# Designing a minibinder against MntR

This site on MntR, a transcriptional regulator from Spirochaetota, posed a mixed chemical problem: exposed aromatic rings lay beside lysine and arginine side chains and open backbone groups. A binder had to cover the rings without leaving their polar neighbours buried and unpaired. All structures and binding outcomes here were computed, not measured.

Target sequence: MTEALEDYVEAIYILRGKDKTPVRIKNLATYLNLNKTTVVAAVKRLKESNLVNQEHYGYIFLTEDGEKKAFEIYNRHKVLKAFLMEVVKVDEKTAEEEACKMEHILSQETIYKMNLMIKKKPILKETKPS

Starting binder, 87 residues: SDELRARIRELLEAMSPDKRDKAFDRTYLLRRELNGGKPVEGDADDAEDGDDEAMFKELLSDVESASPEELDEYYQIVEEIEEEEDQ

In silico complex, binder last:
């Protein structure tokens, strides 16, 4: 799956949230700041990869495989953002932008090890704020 | 019941366009659940957004044909939306 398609799958996952609010083409286009034609083409490719089903009125639903993939991508993004904020100490906006760029190139092993560093951050304590 | 059906219709018809859009989205999920988790039949193209007016009329038609149990679920959704503040 391409980096661009991963961004779409993650966006659908975020927009529907834990409440599983239905996601429409218009919602996805607005969130990603893209025109509808571009989003329609991307969703068609997600359908071909069996990651989403489309329904009438532009509704998009993740398949079982789409759910698993979206969760994997979302966790990878979350770990990277947390690592950048909590270990590297960059601000949230910078962490978000850089996590989005980095997450597609890092191996699962690297992400796993980064997550371990987050859990051990008291060991890497700053010399002082007190 | 016919009384509940009439009340739901009254609430839906009084809604702002923004609230009507929310009503369709939230009731679509309910209709899907009632259809065994499978797509609900409709006239709109899968690849594109539906026509707001046609979608709203379809919702009204579904309320007219709904069972008593379905009406209770529709009413809960519509009442919650009506209590929300417009933006």
């Amino acid at each position: 799956m391409t980096e661009a398609l991963e961004d779409y799958v993650e966006a659908i996952y975020i927009l529907r949230g834990k409440d599983k609010t239905p996601v429409r083409i218009k919602n996805l286009a607005t969130y990603l700041n893209l025109n509808k034609t571009t989003v329609v083409a991307a969703v068609k490719r997600l359908k071909e990869s069996n990651l989403v089903n489309q329904e009438h009125y532009g509704y998009i639903f993740l398949t079982e495989d789409g759910e698993k993939k979206a969760f994997e991508i979302y966790n990878r993004h979350k770990v990277l953002k947390a690592f950048l904020m909590e270990v590297v100490k960059v601000d949230e906006k910078t962490a978000e932008e850089e996590a989005c760029k980095m997450e597609h190139i890092l191996s699962q092993e690297t992400i796993y090890k980064m997550n371990l560093m987050i859990k051990k951050k008291p060991i890497l304590k700053e010399t002082k704020p007190s | 019941s016919d009384e509940l059906r009439a009340r739901i219709r009254e609430l839906l018809e009084a809604m702002s366009p923004d609230k009507r859009d929310k009503a369709f989205d939230r009731t679509y999920l309910l209709r899907r659940e009632l259809n065994g988790g499978k797509p609900v039949e409709g006239d709109a193209d899968d690849a594109e957004d539906g026509d707001d007016e046609a979608m709203f009329k379809e919702l009204l038609s579904d309320v007219e044909s709904a069972s008593p149990e379905e009406l209770d679920e529709y009413y809960q959704i519509v009442e919650e939306i009506e209590e929300e503040e417009d933006q």

The binder's second helix lay across target Pro22, Tyr57, Tyr59 and Phe61. An acidic loop followed the target's strand around His56, and the third helix met target Arg24 and Tyr57. Each variant was compared with the baseline, the best design up to that point.

## The second helix and the acidic loop

Predicted binding after F24W and A47S was on par with that of the starting design, which remained the baseline. Binder Trp24 covered target Tyr57 and Tyr59, as phenylalanine had, and added a hydrogen bond to the latter. Position 47 stayed marginal, while binder Asp49 lost its salt bridge to target Lys36.

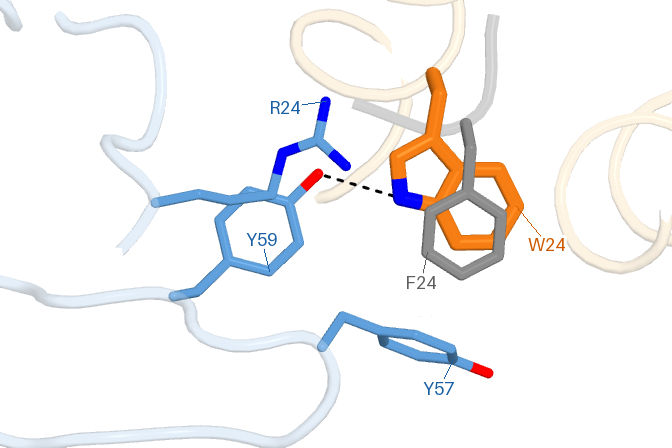
F24W beside target Arg24, Tyr57 and Tyr59, with the old side chain gray, the new one orange and target residues blue. These views use one predicted model apiece and draw its polar contacts as dashes; the text goes by what most predictions agree on, which may be fewer bonds.

When the binder carried L29N, its predicted affinity rose, and this variant became the baseline. Binder Asn29 kept leucine's contact with target Pro22 and hydrogen-bonded to the backbone of target Asp19. An amide may suit this exposed target loop, although other contacts also appeared, including a salt bridge from binder Asp45 to target Lys47.

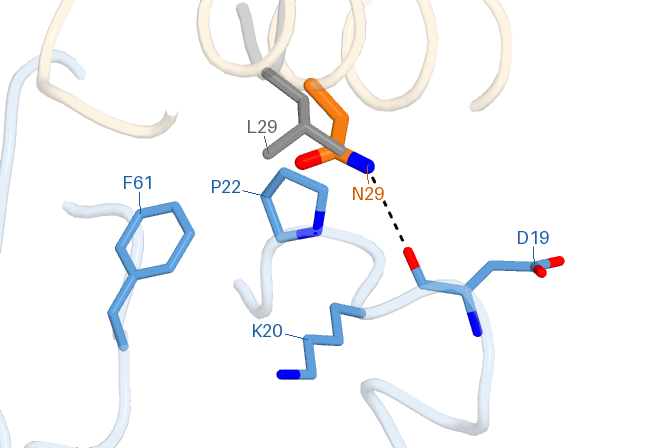
L29N with target Asp19, Lys20, Pro22 and Phe61.

The variant with N29L and D45T was modelled to bind about as well as the baseline and was not kept. Binder Leu29 traded the backbone hydrogen bond for contact with target Phe61, and Thr45 gave up the bridge to target Lys47. Why undoing the earlier gain cost nothing here was unclear from the contacts.

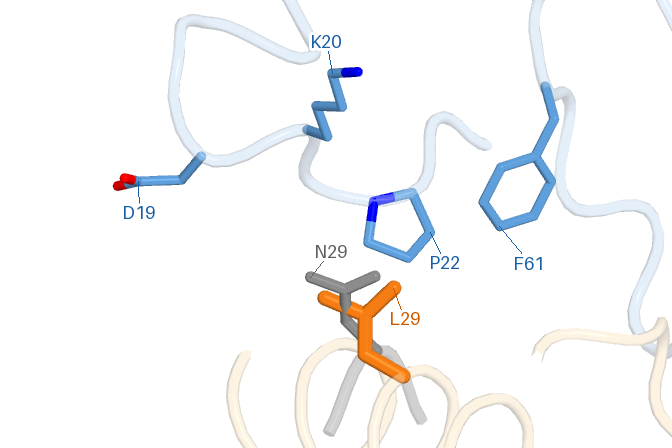
N29L with target Asp19, Lys20, Pro22 and Phe61.

When F24H and A47T were introduced, predicted binding improved, and both were carried forward. Binder His24 preserved the ring contacts with target Tyr57 and Tyr59 and hydrogen-bonded to the latter, whereas Thr47 lost a backbone hydrogen bond to target Gln54. Histidine's compact polar ring may fit well, but tryptophan had made a similar bond without a gain, and neither substitution was tested alone.

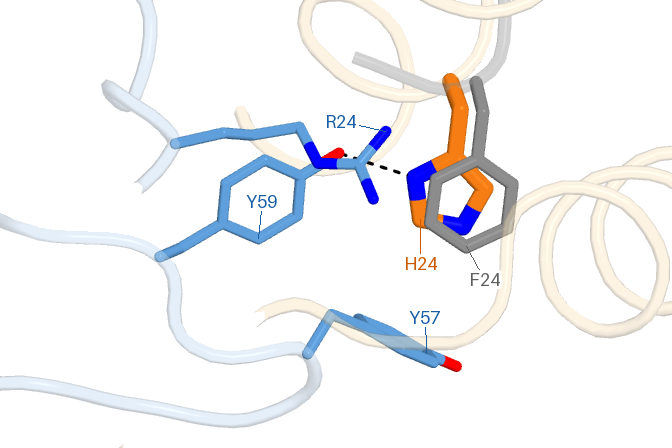
F24H with target Arg24, Tyr57 and Tyr59.

## The rim of the interface

E41A seemed to hurt predicted binding. Binder Glu41 had only grazed target His56, and Ala41 made a backbone hydrogen bond to it. Elsewhere, binder Asn29 lost a bond that it made in the baseline to the backbone of target Lys20, so the cost may have been indirect.

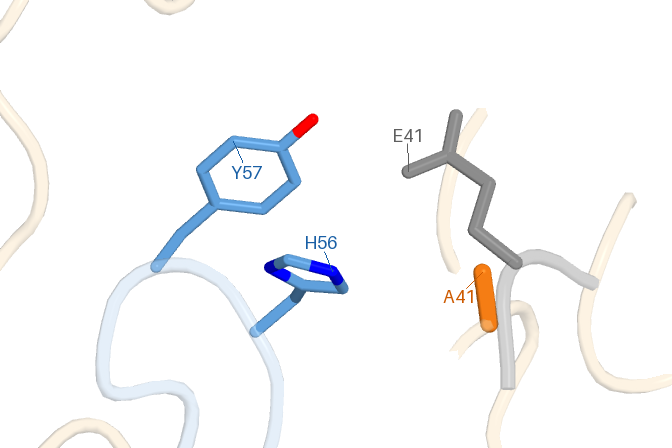
E41A with target His56 and Tyr57.

With R26K, the modelled interface was likely equal to the baseline's, so arginine stayed. Binder Arg26 had scarcely reached target Thr21; lysine hydrogen-bonded to it and paired with target Asp19. Such exposed interactions may barely repay the water they displace.

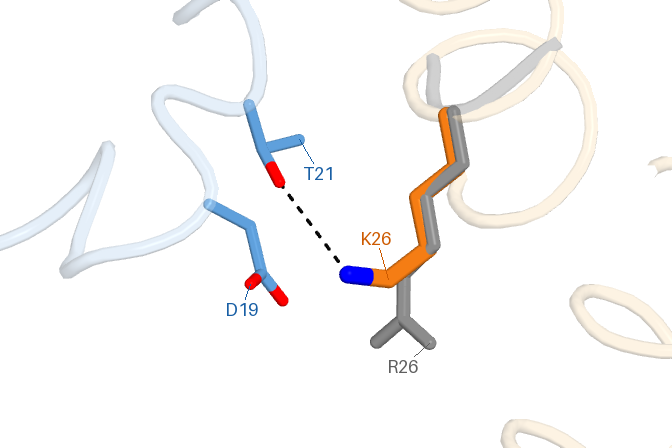
R26K with target Asp19 and Thr21.

Computed binding after E3A and D43T was worse than the baseline's. Binder position 3 had no lasting target contact in either form. Thr43 rested against target His56, which aspartate had only brushed, and binder Asn29 again lost its bond to target Lys20. Both substitutions removed negative charge, a possible drawback against this basic site.

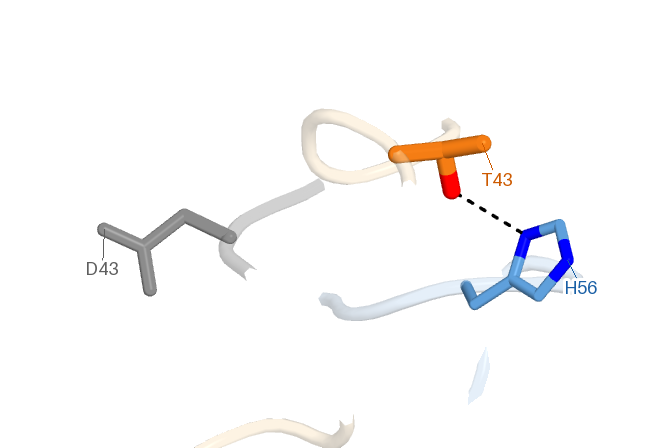
D43T beside target His56, with the old binder laid onto the new pose.

## Around the target's basic patch

With D21E and D49E in the binder, expected affinity fell. Binder Glu21 kept the salt bridge to target Lys26 but lost the one to Arg24. Binder Glu49 reached target Lys36 and gave up hydrogen bonds to the backbone of target Ile25 and Lys26. Charge was unchanged, which suggested that side-chain length mattered at one or both positions.

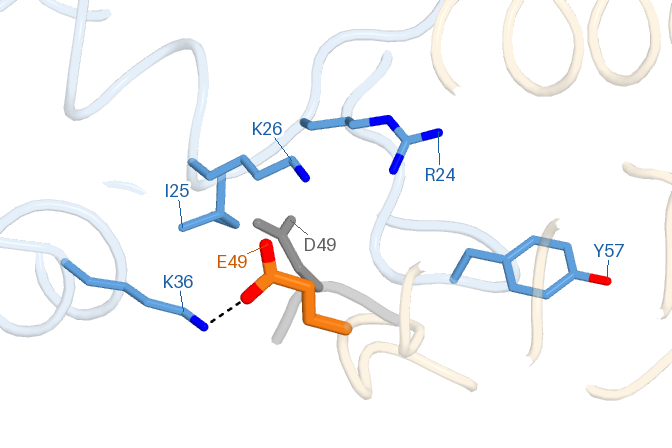
D49E with target Arg24, Ile25, Lys26, Lys36 and Tyr57.

The variant with A44E and G50P was predicted to bind worse. Binder Glu44 left target His56, where alanine had rested. Pro50 touched target Tyr57 but lost glycine's backbone-to-backbone hydrogen bond with it. Proline's rigidity and missing amide hydrogen could have contributed, as could the larger, charged residue at 44.

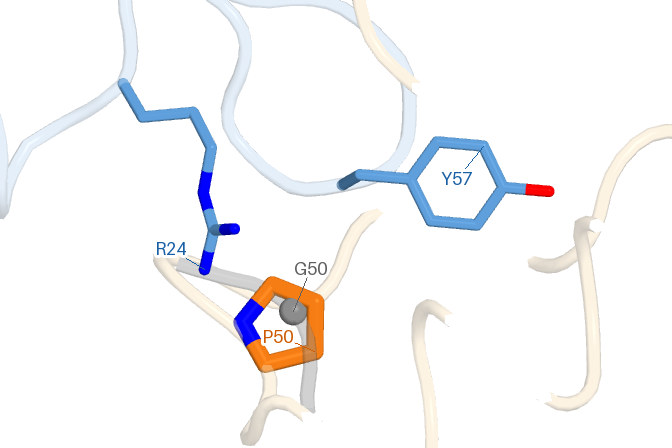
G50P with target Arg24 and Tyr57.

Introducing K22R and D25A improved computed binding, and both joined the baseline. Binder position 22 made no steady contact before or after. Ala25 lost aspartate's side-chain hydrogen bond to target Tyr59, but kept the backbone bond and packing there and also met target Pro22. A methyl group may suit the space between these rings better than a carboxylate, though its effect was not isolated.

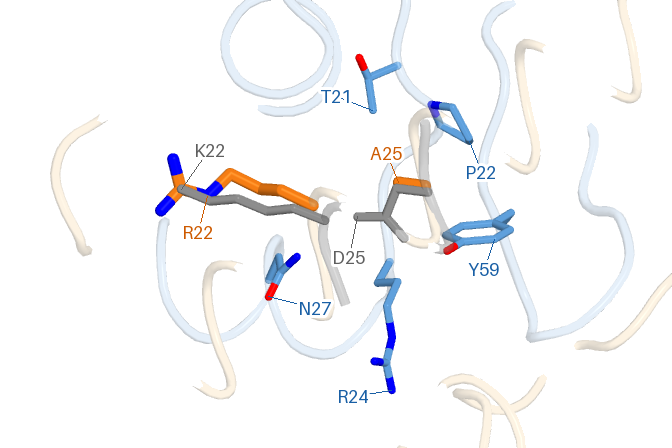
D25A and K22R with target Thr21, Pro22, Arg24, Asn27 and Tyr59.

D49R appeared to hurt modelled binding. In this baseline, binder Asp49 formed salt bridges with target Arg24 and Lys36 and lay against target Ile25 and Lys26. Arginine abandoned these contacts and only skimmed target Tyr57 and Gly58, consistent with repulsion from the basic patch.

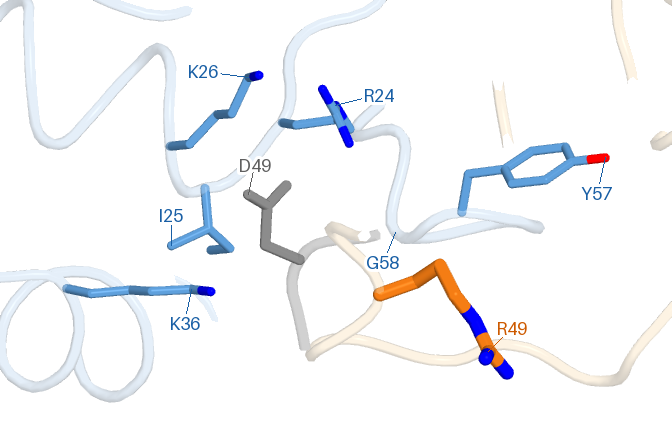
D49R with target Arg24, Ile25, Lys26, Lys36, Tyr57 and Gly58.

## The target's exposed backbone

With N29W and D45L, the predicted interface was likely far worse than the baseline's. Binder Trp29 spread over target Lys20, Thr21, Pro22 and Phe61, keeping the hydrogen bond to Asp19 but not to Lys20. Binder Leu45 could not pair with target Lys47, and neighbouring loop residues lost contacts with target Gln54 and His56. The added packing apparently did not compensate.

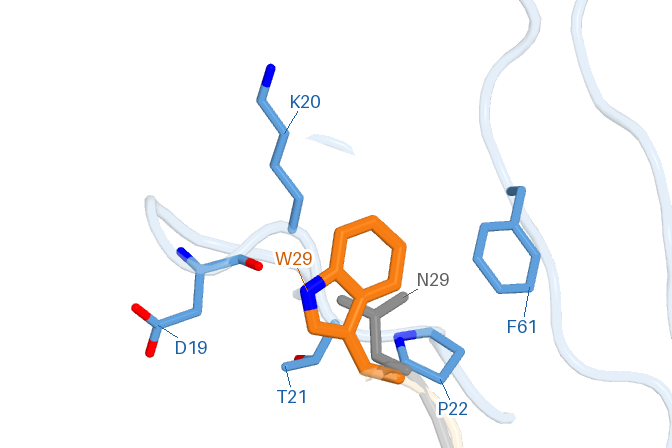
N29W with target Asp19, Lys20, Thr21, Pro22 and Phe61.

Predicted binding after N29A and D46N was worse than the baseline's. Binder Ala29 still touched target Pro22 but made no hydrogen bonds to that loop. Binder Asp46 had engaged the target from Gln54 to Tyr57, largely through backbone hydrogen bonds, whereas asparagine hardly touched this stretch. Either loss could have been responsible.

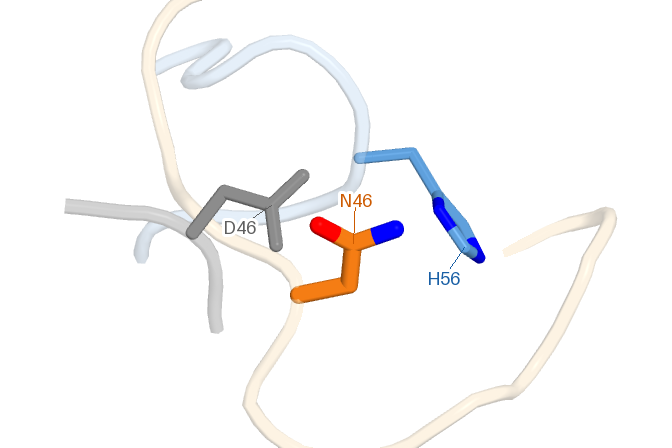
D46N beside target His56, with the old binder laid onto the new pose.

## The aromatic face

When the binder carried H24R and E48D, its predicted affinity fell steeply. The new arginine still hydrogen-bonded to target Tyr59 but no longer lay against it, and brought a positive charge close to the target's own Arg24. Binder position 48 was peripheral in both forms. Repulsion was a plausible cause, though the binder's loop also lost contacts.

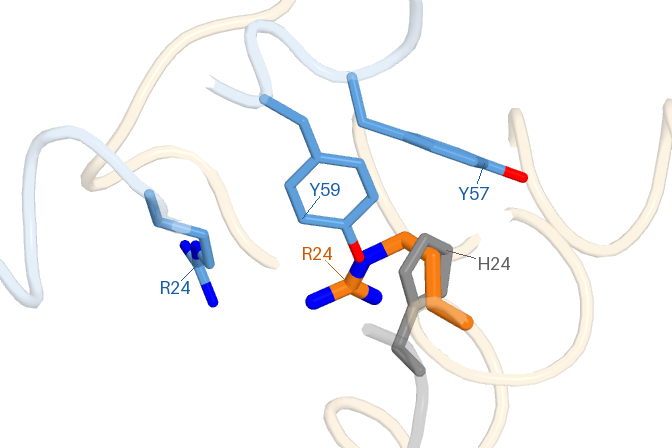
H24R with target Arg24, Tyr57 and Tyr59.

The variant with Y28M and A44G was modelled to bind far worse. Binder Tyr28 had hydrogen-bonded to target Glu55 while contacting His56, Tyr57, Tyr59 and Phe61; methionine reached only target Pro22 and Tyr59. Binder Gly44 exchanged packing on target His56 for a backbone hydrogen bond. Losing the broad ring probably mattered, but glycine may also have loosened the loop.

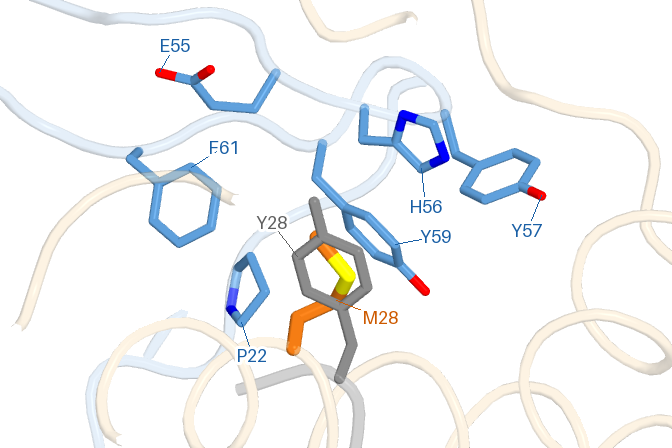
Y28M with target Pro22, Glu55, His56, Tyr57, Tyr59 and Phe61.

When G50E and M55W were introduced, computed binding was greatly weakened. Binder Glu50 lost glycine's backbone hydrogen bonds to target Arg24 and Tyr57. Binder Trp55 still met those residues but lacked methionine's contact with target Tyr59. Added bulk at either position may have disturbed a close fit.

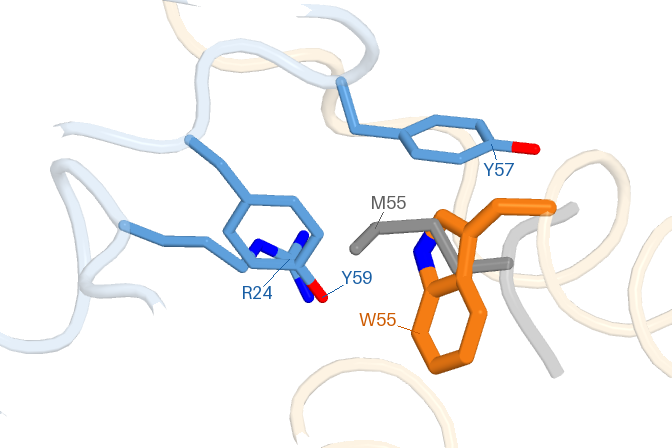
M55W with target Arg24, Tyr57 and Tyr59.

D43L with A44S seemed to hurt predicted binding. Binder Leu43 gained contact with target His56 and Tyr57, and Ser44 replaced alanine's packing on that histidine with a backbone hydrogen bond. Nearby, binder Gly42, Asp45 and Asp46 each lost a polar contact, suggesting that the loop had shifted.

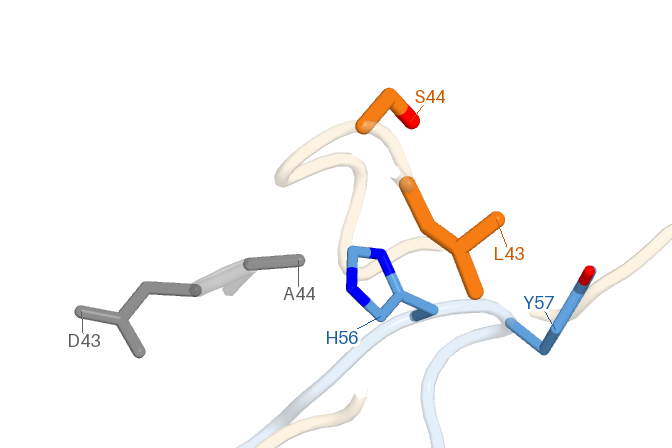
A44S and D43L beside target His56 and Tyr57, with the old binder laid onto the new pose.

With G50A and E58L, the computed interface was likely far worse than the baseline's. Binder Ala50 kept the backbone bond to target Arg24 but lost the one to Tyr57. Binder Leu58 still touched that tyrosine, without glutamate's hydrogen bond. Every replacement of binder Gly50 had broken the same backbone pairing, hinting at a conformation suited to glycine, although none was tried alone.

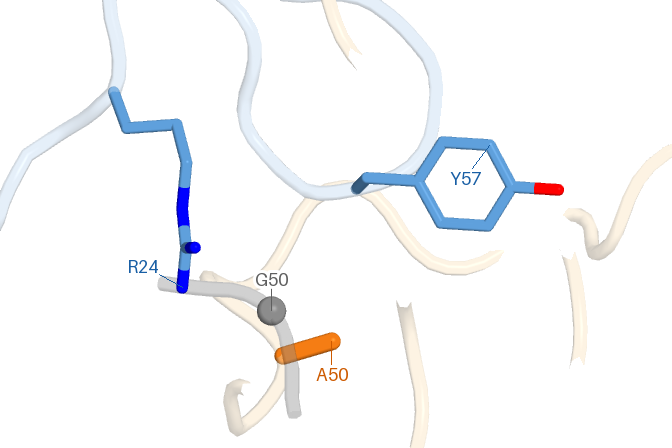
G50A with target Arg24 and Tyr57.

## The whole interface

The best design was the variant that added K22R and D25A to L29N, F24H and A47T. It was predicted to bind far better than the starting design, with a confidently modelled interface.

Final sequence: SDELRARIRELLEAMSPDKRDRAHARTYNLRRELNGGKPVEGDADDTEDGDDEAMFKELLSDVESASPEELDEYYQIVEEIEEEEDQ

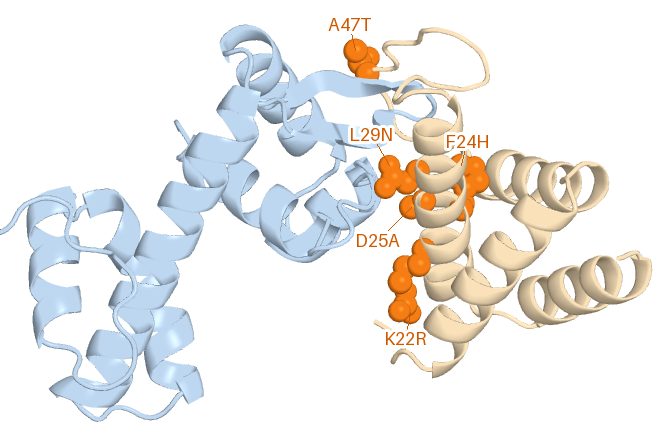
The final complex, with the target pale blue, the binder pale orange and side chains that differ from the start as orange spheres.

The predictions favored a binder helix that covered the target's aromatic face with a compact polar ring at 24, a small residue at 25 and tyrosine at 28. Asparagine at 29 suited the adjoining target loop, though leucine was tolerated in one pairing. Against the basic patch they favored short acids, binder Asp21 and especially Asp49. Binder Ala44, Asp46 and Gly50 held the loop against the target, with Met55 and Glu58 closing around target Tyr57.

The predictions disfavored arginine at binder positions 24 and 49, tryptophan at 29, and changes that traded the loop's polar contacts for nonpolar packing. Since most substitutions came in pairs, these preferences were largely inferred; the most direct lesson was to keep positive charge away from binder position 49.